# Substitutions in a minibinder against ribonuclease VapC

The target was the bacterial ribonuclease VapC.

Target sequence: MRAVLDVNVLVSALLSRGGTPAQIVSSWLTGEFELVVSEALIAELERALEYPKVRTRIPAEDAAAYVELLREGAVAAADPPMPPRRSPDPGDDYLLALAEAQKAVLVTGDQHLLELVARFPIRTPRAFLEGLQGPSAE

Starting binder sequence: SNPLAKKVLKEMDKLKKEVQADPGGYLKELLVKDHMNRVRQVARDPNLSEAEKDAKILEIKKQLMEKVEKLSQ

Backbone model:
């Protein structure tokens, strides 16, 4: 199974060790699914990790090591050119295009993206994590 | 399975527990989890000889220890 995690999920994993995003990143690191990243996703993540409110909680060295972990451990994929305008936040259109091109589930807490589930395989972080923890694994 | 992999995974699990107790150790914990998974993948790879597995597992351990040390400075 392949998944794309939106940037807020990736940042939240560092901000709260016990939260659902942290458990998803841990599941990736234990081989439960393939994480897909792209240049656009990594660039947005780097920008988000530099926000003052994030920087006060995540040192620059930790942010850099996290990005390196993602670059080395995740599946790197090309961003589709000129993604269609589907999201109320145009900064999210590339996520839909990437997930579609890679046949990946998009994992997001953004309600505007979740309203697109009829066209795209989109899951909340909780629903995605529960799907990984199916009866055959336990 | 590969005996070196079992030994190295036990050492990495111990390190994981030590860094879990450290308030500033979350990134180190993620690195340990990642490298443990890499060891498991190497150990299970049917295309590698036992000698190739051993060499790769030792390199994974070395890389982990270097990264953890760098974050500890």
């Amino acid at each position: 199974m392949r998944a794309v995690l939106d940037v807020n999920v990736l940042v939240s994993a560092l901000l709260s060790r016990g939260g659902t995003p942290a458990q998803i990143v841990s599941s990736w690191l234990t081989g439960e699914f393939e994480l897909v990243v792209s240049e656009a996703l990594i660039a947005e993540l780097e920008r988000a990790l530099e926000y003052p409110k994030v920087r006060t909680r995540i040192p620059a060295e930790d942010a850099a090591a996290y990005v390196e972990l993602l670059r080395e451990g995740a599946v790197a994929a090309a961003d589709p050119p000129m993604p269609p305008r589907r999201s109320p936040d145009p900064g999210d259109d590339y996520l839909l295009a990437l997930a579609e091109a890679q046949k990946a589930v998009l994992v997001t807490g953004d309600q505007h993206l979740l309203e697109l589930v009829a066209r795209f395989p989109i899951r909340t972080p909780r629903a995605f994590l529960e799907g990984l923890q199916g009866p055959s694994a336990e | 399975s590969n005996p070196l992999a079992k030994k190295v995974l036990k050492e990495m699990d111990k390190l994981k527990k030590e860094v879990q107790a450290d308030p500033g150790g979350y990134l180190k914990e993620l690195l340990v989890k990642d490298h443990m998974n890499r060891v498991r993948q190497v150990a299970r790879d049917p295309n590698l000889s036992e000698a190739e597995k051993d060499a790769k597992i030792l390199e994974i351990k070395k890389q982990l220890m270097e990264k953890v040390e760098k974050l500890s400075q």

All structures and outcomes below were predicted by a model rather than measured, and real binding may differ.

## 1. D22W+L27N+L71W

D22W+L27N+L71W was predicted to bind far worse than the parent (the best design so far, initially the starting sequence). In the parent, binder L27 in helix 2 lay against target D62, A65 and Y66, binder L71 in helix 3 met target A65, and binder loop residue D22 grazed target R17. The variant could not be placed reliably on the target. A polar asparagine may have weakened the packing at position 27, but either bulky tryptophan could also have interfered.

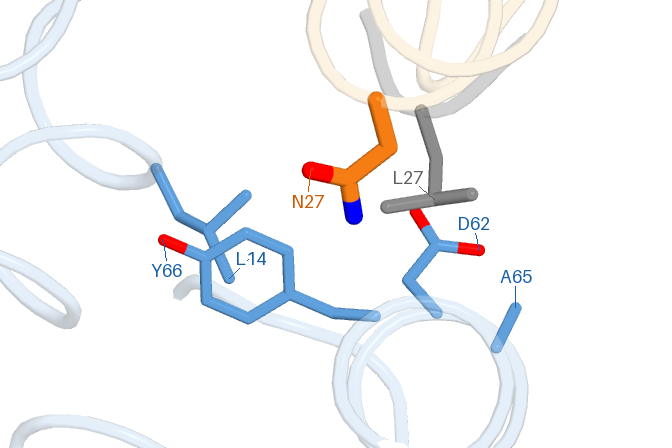
L27N overlaid on the parent's pose, with the old side chain in gray, the new one in orange, and target L14, D62, A65 and Y66 in blue. In every panel, a dashed line is a polar contact in that particular model; the text goes by what most predictions agree on, which may be fewer bonds.

## 2. Q20D+E29Q+R38A

Computed binding went down sharply with Q20D+E29Q+R38A. Binder Q20 in helix 1 and E29 in helix 2 had only brushed target R17, while binder R38 in helix 2 had formed a salt bridge with target E72. Alanine cannot make that bridge, but no dependable complex emerged to show which change mattered.

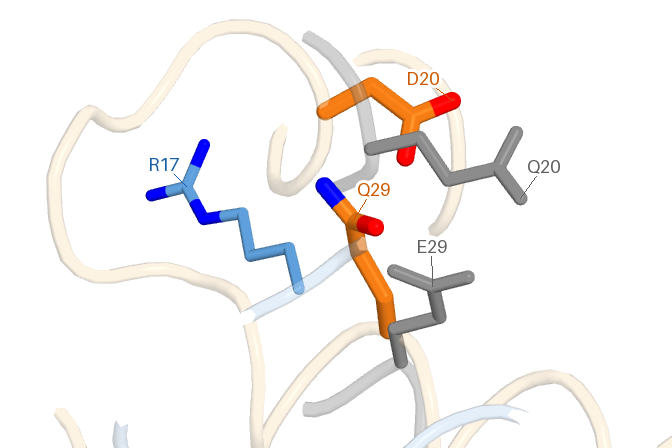
Q20D and E29Q with target R17.

## 3. E29Q

E29Q alone was predicted to bind much more weakly than the parent, and its placement was uncertain. Glutamine keeps roughly the shape of glutamate without the charge, so attraction to target R17 may have mattered more than the marginal contact suggested. This substitution could have been enough to explain variant 2.

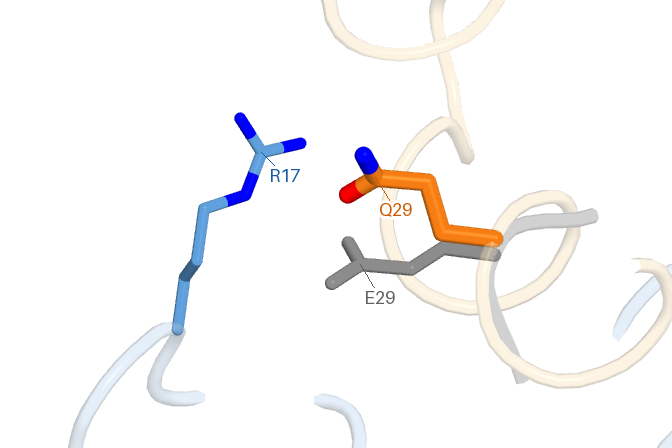
E29Q with target R17.

## 4. G25D+Y26E+R38K

G25D+Y26E+R38K was far inferior to the parent by the score. Binder Y26, early in helix 2, had hydrogen-bonded to the backbone of target A13 and rested against target L14 and R17, while binder loop residue G25 lightly touched that arginine. No reliable arrangement was found. Loss of the aromatic ring, reduced loop flexibility and lysine's shorter reach toward target E72 were all possible causes.

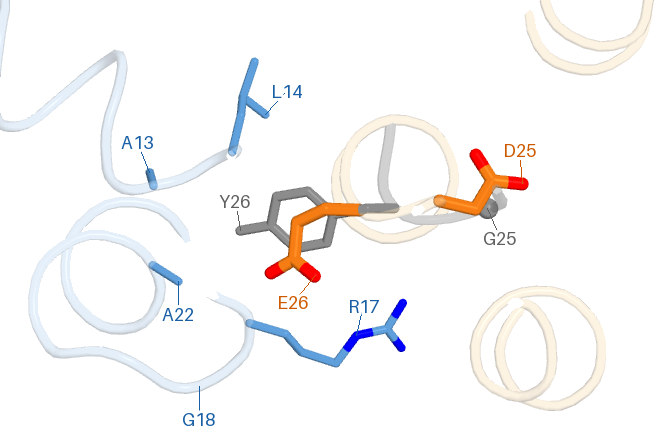
Y26E and G25D with target A13, L14, R17, G18 and A22.

## 5. L30Y

L30Y underperformed the parent in silico by a wide margin. Binder L30, in helix 2, had made hydrophobic contact with target L29 and Y66. The variant had no well-defined position on the target, perhaps because the larger tyrosine did not fit among the binder side chains then surrounding it.

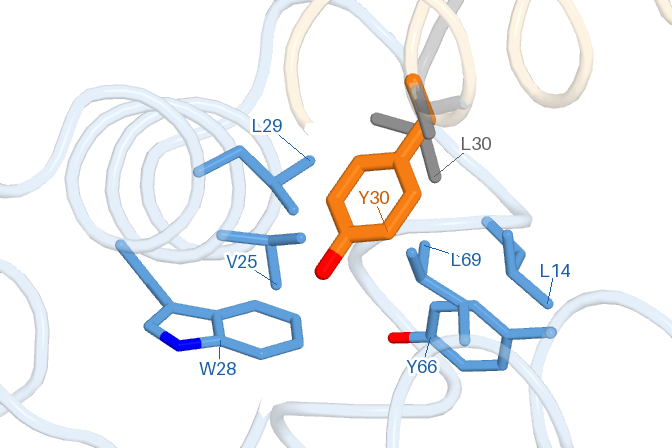
L30Y overlaid on the parent's pose, with target L14, V25, W28, L29, Y66 and L69.

## 6. K33Q

K33Q left computed binding essentially unchanged and was not carried forward. Like the lysine it replaced in helix 2, glutamine hydrogen-bonded to target S26, and it also touched target L29. A polar partner for the serine therefore seemed sufficient, with or without a positive charge.

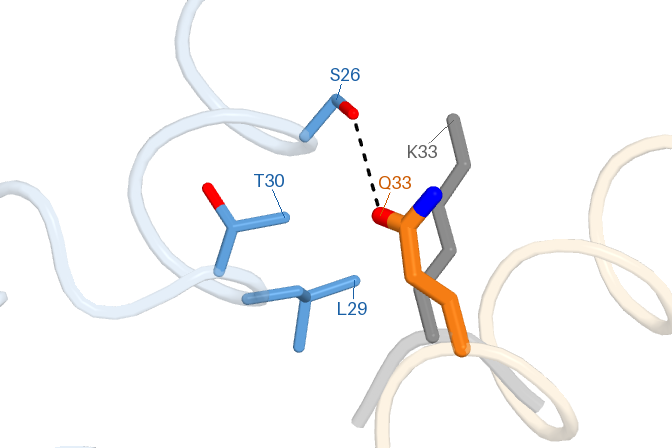
K33Q with target S26, L29 and T30.

## 7. Q20M+L27F+L30V

Q20M+L27F+L30V was predicted to bind worse than the parent. Both binder leucines had contacted target Y66, whereas binder Q20 lay at the fringe near target R17. A rigid ring at 27 and a shorter side chain at 30 may have matched the hydrophobic surface poorly, but the modelled complex was too uncertain to tell.

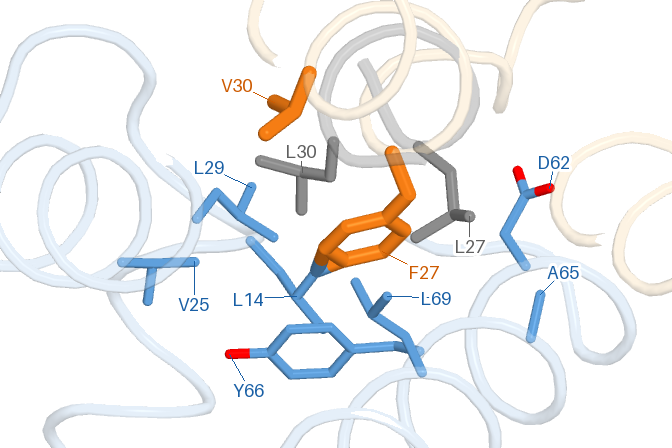
L27F and L30V with target L14, V25, L29, D62, A65, Y66 and L69.

## 8. Y26D+D34I+R38Y

With Y26D+D34I+R38Y, computed binding fell far below that of the parent. The substitutions removed the ring beside target L14 and R17, replaced the helix 2 aspartate lying against target L29 and L69, and eliminated the charge paired with target E72. Without a trustworthy complex, their effects could not be separated.

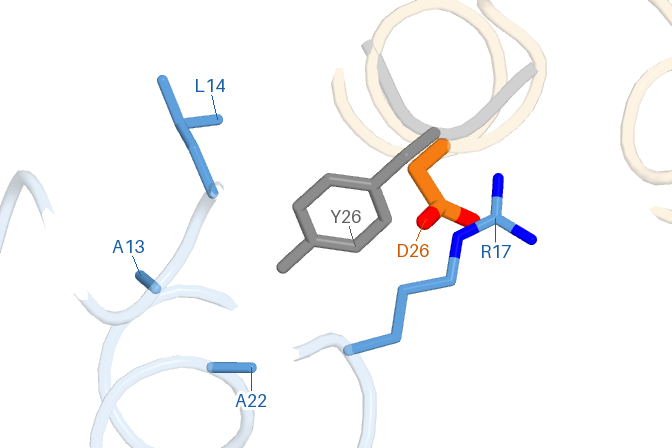
Y26D overlaid on the parent's pose, with target A13, L14, R17 and A22.

## 9. Y26L

Y26L was inferior to the parent by the score. Leucine is hydrophobic but lacks the tyrosine hydroxyl, so it could not keep the hydrogen bond to the backbone of target A13. It may also have left that patch underfilled in this parent, although its contacts could not be assigned reliably.

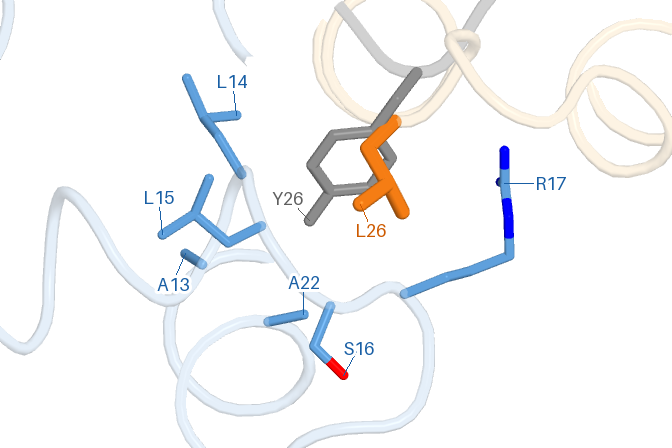
Y26L with target A13, L14, L15, S16, R17 and A22.

## 10. E29Y

E29Y was predicted to bind far more weakly than the parent, and no convincing placement emerged. An amide and an aromatic ring had now both fared poorly at binder position 29, supporting the inference that a negative charge near target R17 was useful.

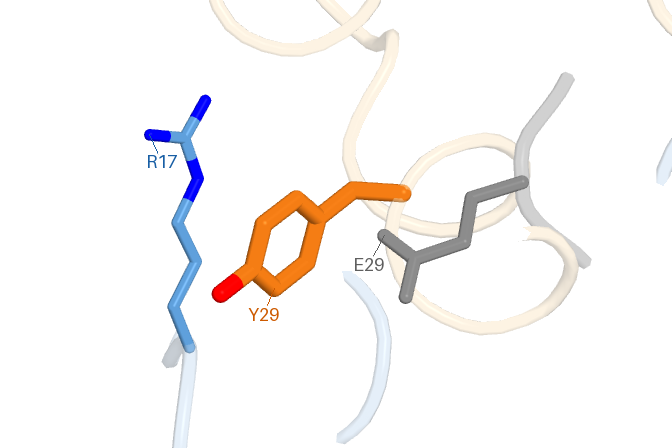
E29Y with target R17.

## 11. D34Y

D34Y was predicted to bind far more tightly and became the new parent. Binder D34 had placed a carboxylate against two hydrophobic target residues, L29 and L69. Tyrosine kept both contacts and extended to target G73. Its ring probably covered this nonpolar patch better while avoiding the cost of partly burying a charge.

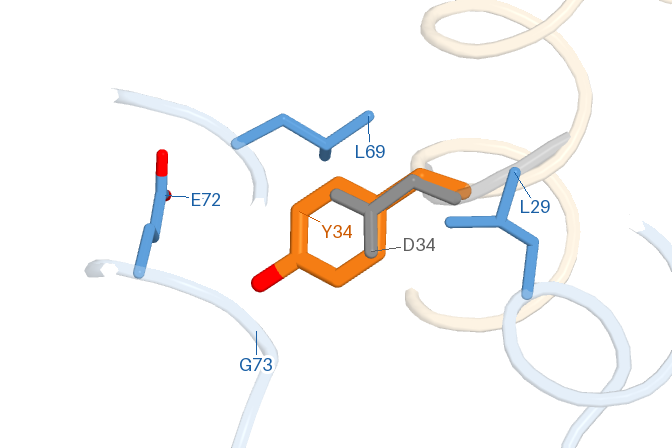
D34Y with target L29, L69, E72 and G73.

## 12. L71S

Adding L71S to the new parent sent computed binding steeply down. Binder L71, near the end of helix 3, had rested against target E61 and A65, whereas serine kept only a glancing contact with target E61. The small polar side chain apparently gave up packing that supported this edge of the interface.

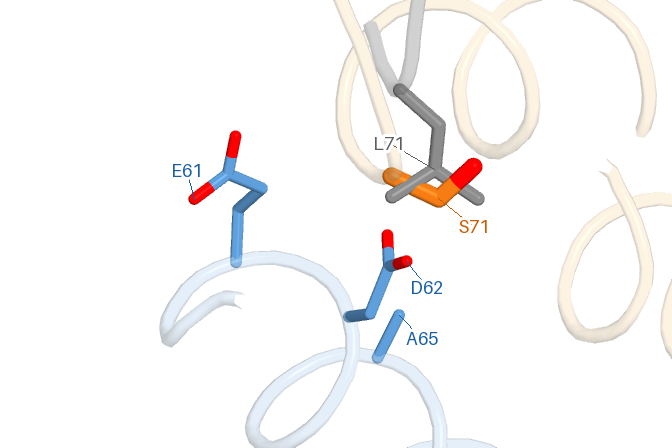
L71S with target E61, D62 and A65.

## 13. Y26L+L27M+L30Y

Y26L+L27M+L30Y outperformed the parent in silico, and all three substitutions were carried forward with D34Y. Binder L26 kept the contacts with target L14 and R17 but no longer reached target A13. Binder Y30 hydrogen-bonded to the backbone of that alanine and packed against it and target L14, while retaining the leucine's contacts with target V25, L29 and Y66. The flexible binder M27 added target L14 and L69 to the existing contacts with target D62, A65 and Y66. Elsewhere, the backbones of binder V19, Q20 and G25 gained hydrogen bonds to target R17.

Y26L and L30Y had each underperformed alone. One interpretation is that two tyrosines a helical turn apart competed for the space near target A13, so that shrinking residue 26 made room which residue 30 then filled. However, the single variants also lacked L27M and D34Y, so the gain could not be assigned to that pair.

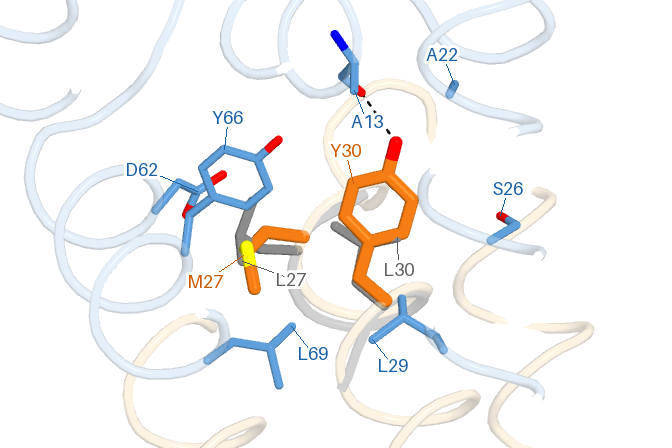
L30Y and L27M with target A13, A22, S26, L29, D62, Y66 and L69.

## 14. E29N+Y30R+Y34R

E29N+Y30R+Y34R was predicted to bind far worse than the updated parent. In that parent, binder E29 formed a salt bridge with target R17, and binder Y30 and Y34 covered the hydrophobic surface around target L29. The variant's position was unresolved. Losing the bridge and bringing two positive charges to a nonpolar surface were both plausible penalties.

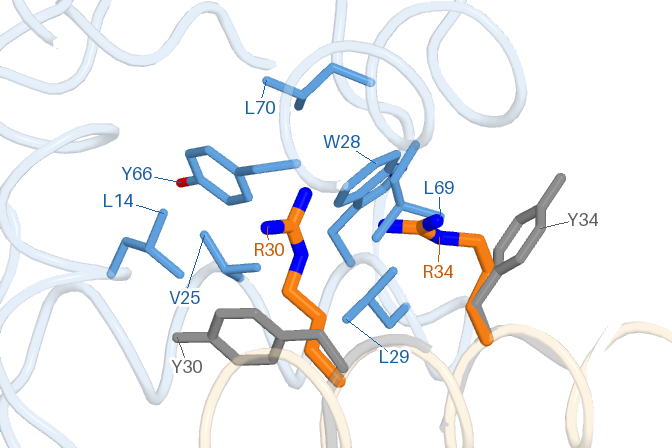
Y30R and Y34R overlaid on the parent's pose, with target L14, V25, W28, L29, Y66, L69 and L70.

## 15. L26Q+N37S+L71F

By the score, L26Q+N37S+L71F was greatly inferior to the parent. Binder Q26 gained a hydrogen bond to the backbone of target A13 and stayed against target R17, but lost target L14. In helix 2, binder S37 gave up the asparagine's contact with target T30 and only skimmed target L29. Binder F71 kept target E61 but exchanged target A65 for the acidic D62. The lost packing may have outweighed the new hydrogen bond, although no substitution was isolated.

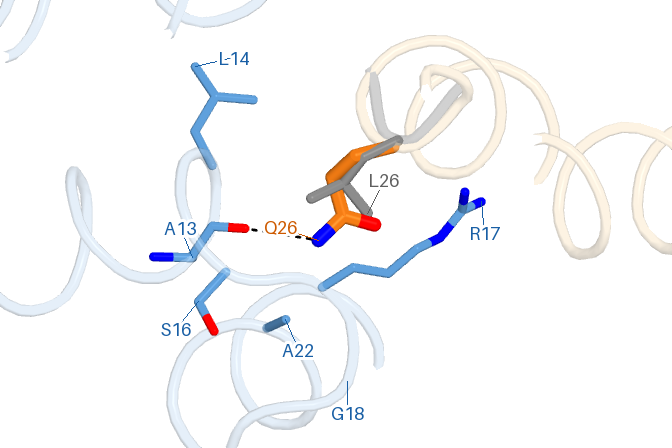
L26Q with target A13, L14, S16, R17, G18 and A22.

## 16. M27V+Y34D+Q73E

M27V+Y34D+Q73E underperformed the parent in silico. The shorter binder V27 still met target D62 and A65 but lost target L14, Y66 and L69, and the restored binder D34 fell short of target G73. The backbone hydrogen bonds from binder V19, Q20 and G25 to target R17 also disappeared. Binder residue 73 had no lasting contact in either form, making the two helix 2 substitutions the likelier causes.

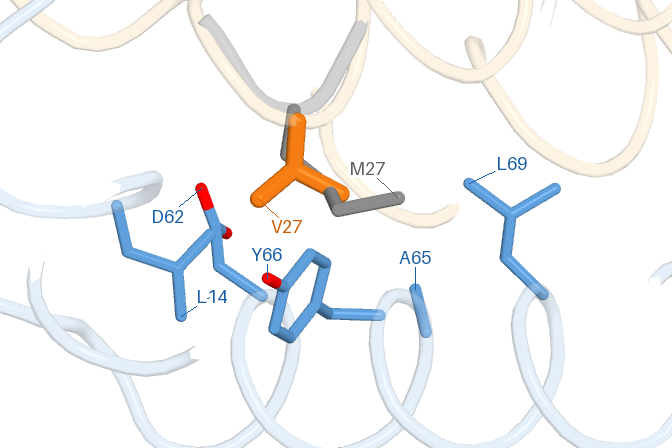
M27V with target L14, D62, A65, Y66 and L69.

## 17. Q73L

Q73L was predicted to bind about as well as the parent, which was retained. Neither glutamine nor leucine at the binder's C-terminus engaged the target consistently, which probably explained the indifference.

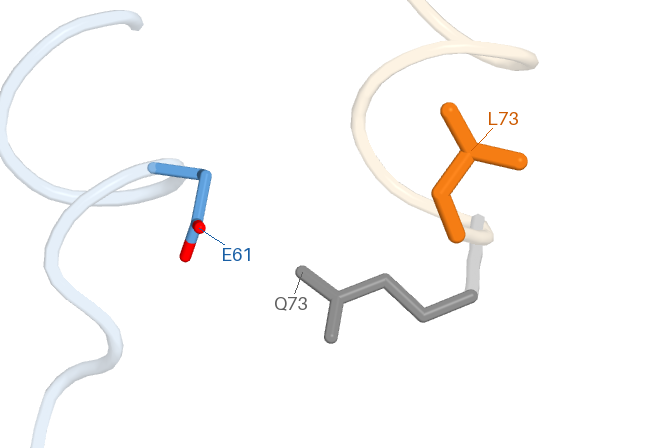
Q73L with target E61.

## Final design and target preferences

The best design was variant 13, which carried Y26L+L27M+L30Y+D34Y and was predicted to bind far better than the starting binder. Its interface was modelled with confidence.

Final binder sequence: SNPLAKKVLKEMDKLKKEVQADPGGLMKEYLVKYHMNRVRQVARDPNLSEAEKDAKILEIKKQLMEKVEKLSQ

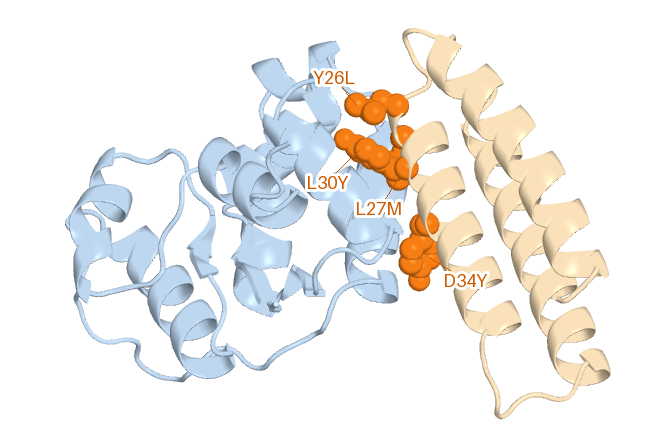
The final complex, with the target in pale blue, the binder in pale orange, and the side chains introduced by Y26L+L27M+L30Y+D34Y as orange spheres.

The predictions favored a hydrophobic and aromatic face on binder helix 2, covering target L14, V25, L29, Y66 and L69. Tyrosine in place of aspartate at binder position 34 gave the clearest single gain. Binder L26, M27 and Y30 were favored as a set, combining two aliphatic side chains with a tyrosine that hydrogen-bonded to the backbone of target A13.

Around this core, the predictions favored glutamate at binder position 29 to pair with target R17, which was also held by the backbones of binder V19, Q20, D22 and G25. Leucine was preferred at binder position 71, against target E61 and A65, and either lysine or glutamine at binder position 33 served target S26. Binder N37 touched target T30 and binder K67 formed a salt bridge with target E72, but neither was tested alone.

The changes to avoid, according to the predictions, were neutralizing binder position 29, making position 71 small and polar, and introducing Y26L or L30Y alone into the starting binder. Charged residues at binder positions 26, 30 and 34 and short side chains at 27 also appeared unfavorable, although most of that evidence came from combined substitutions.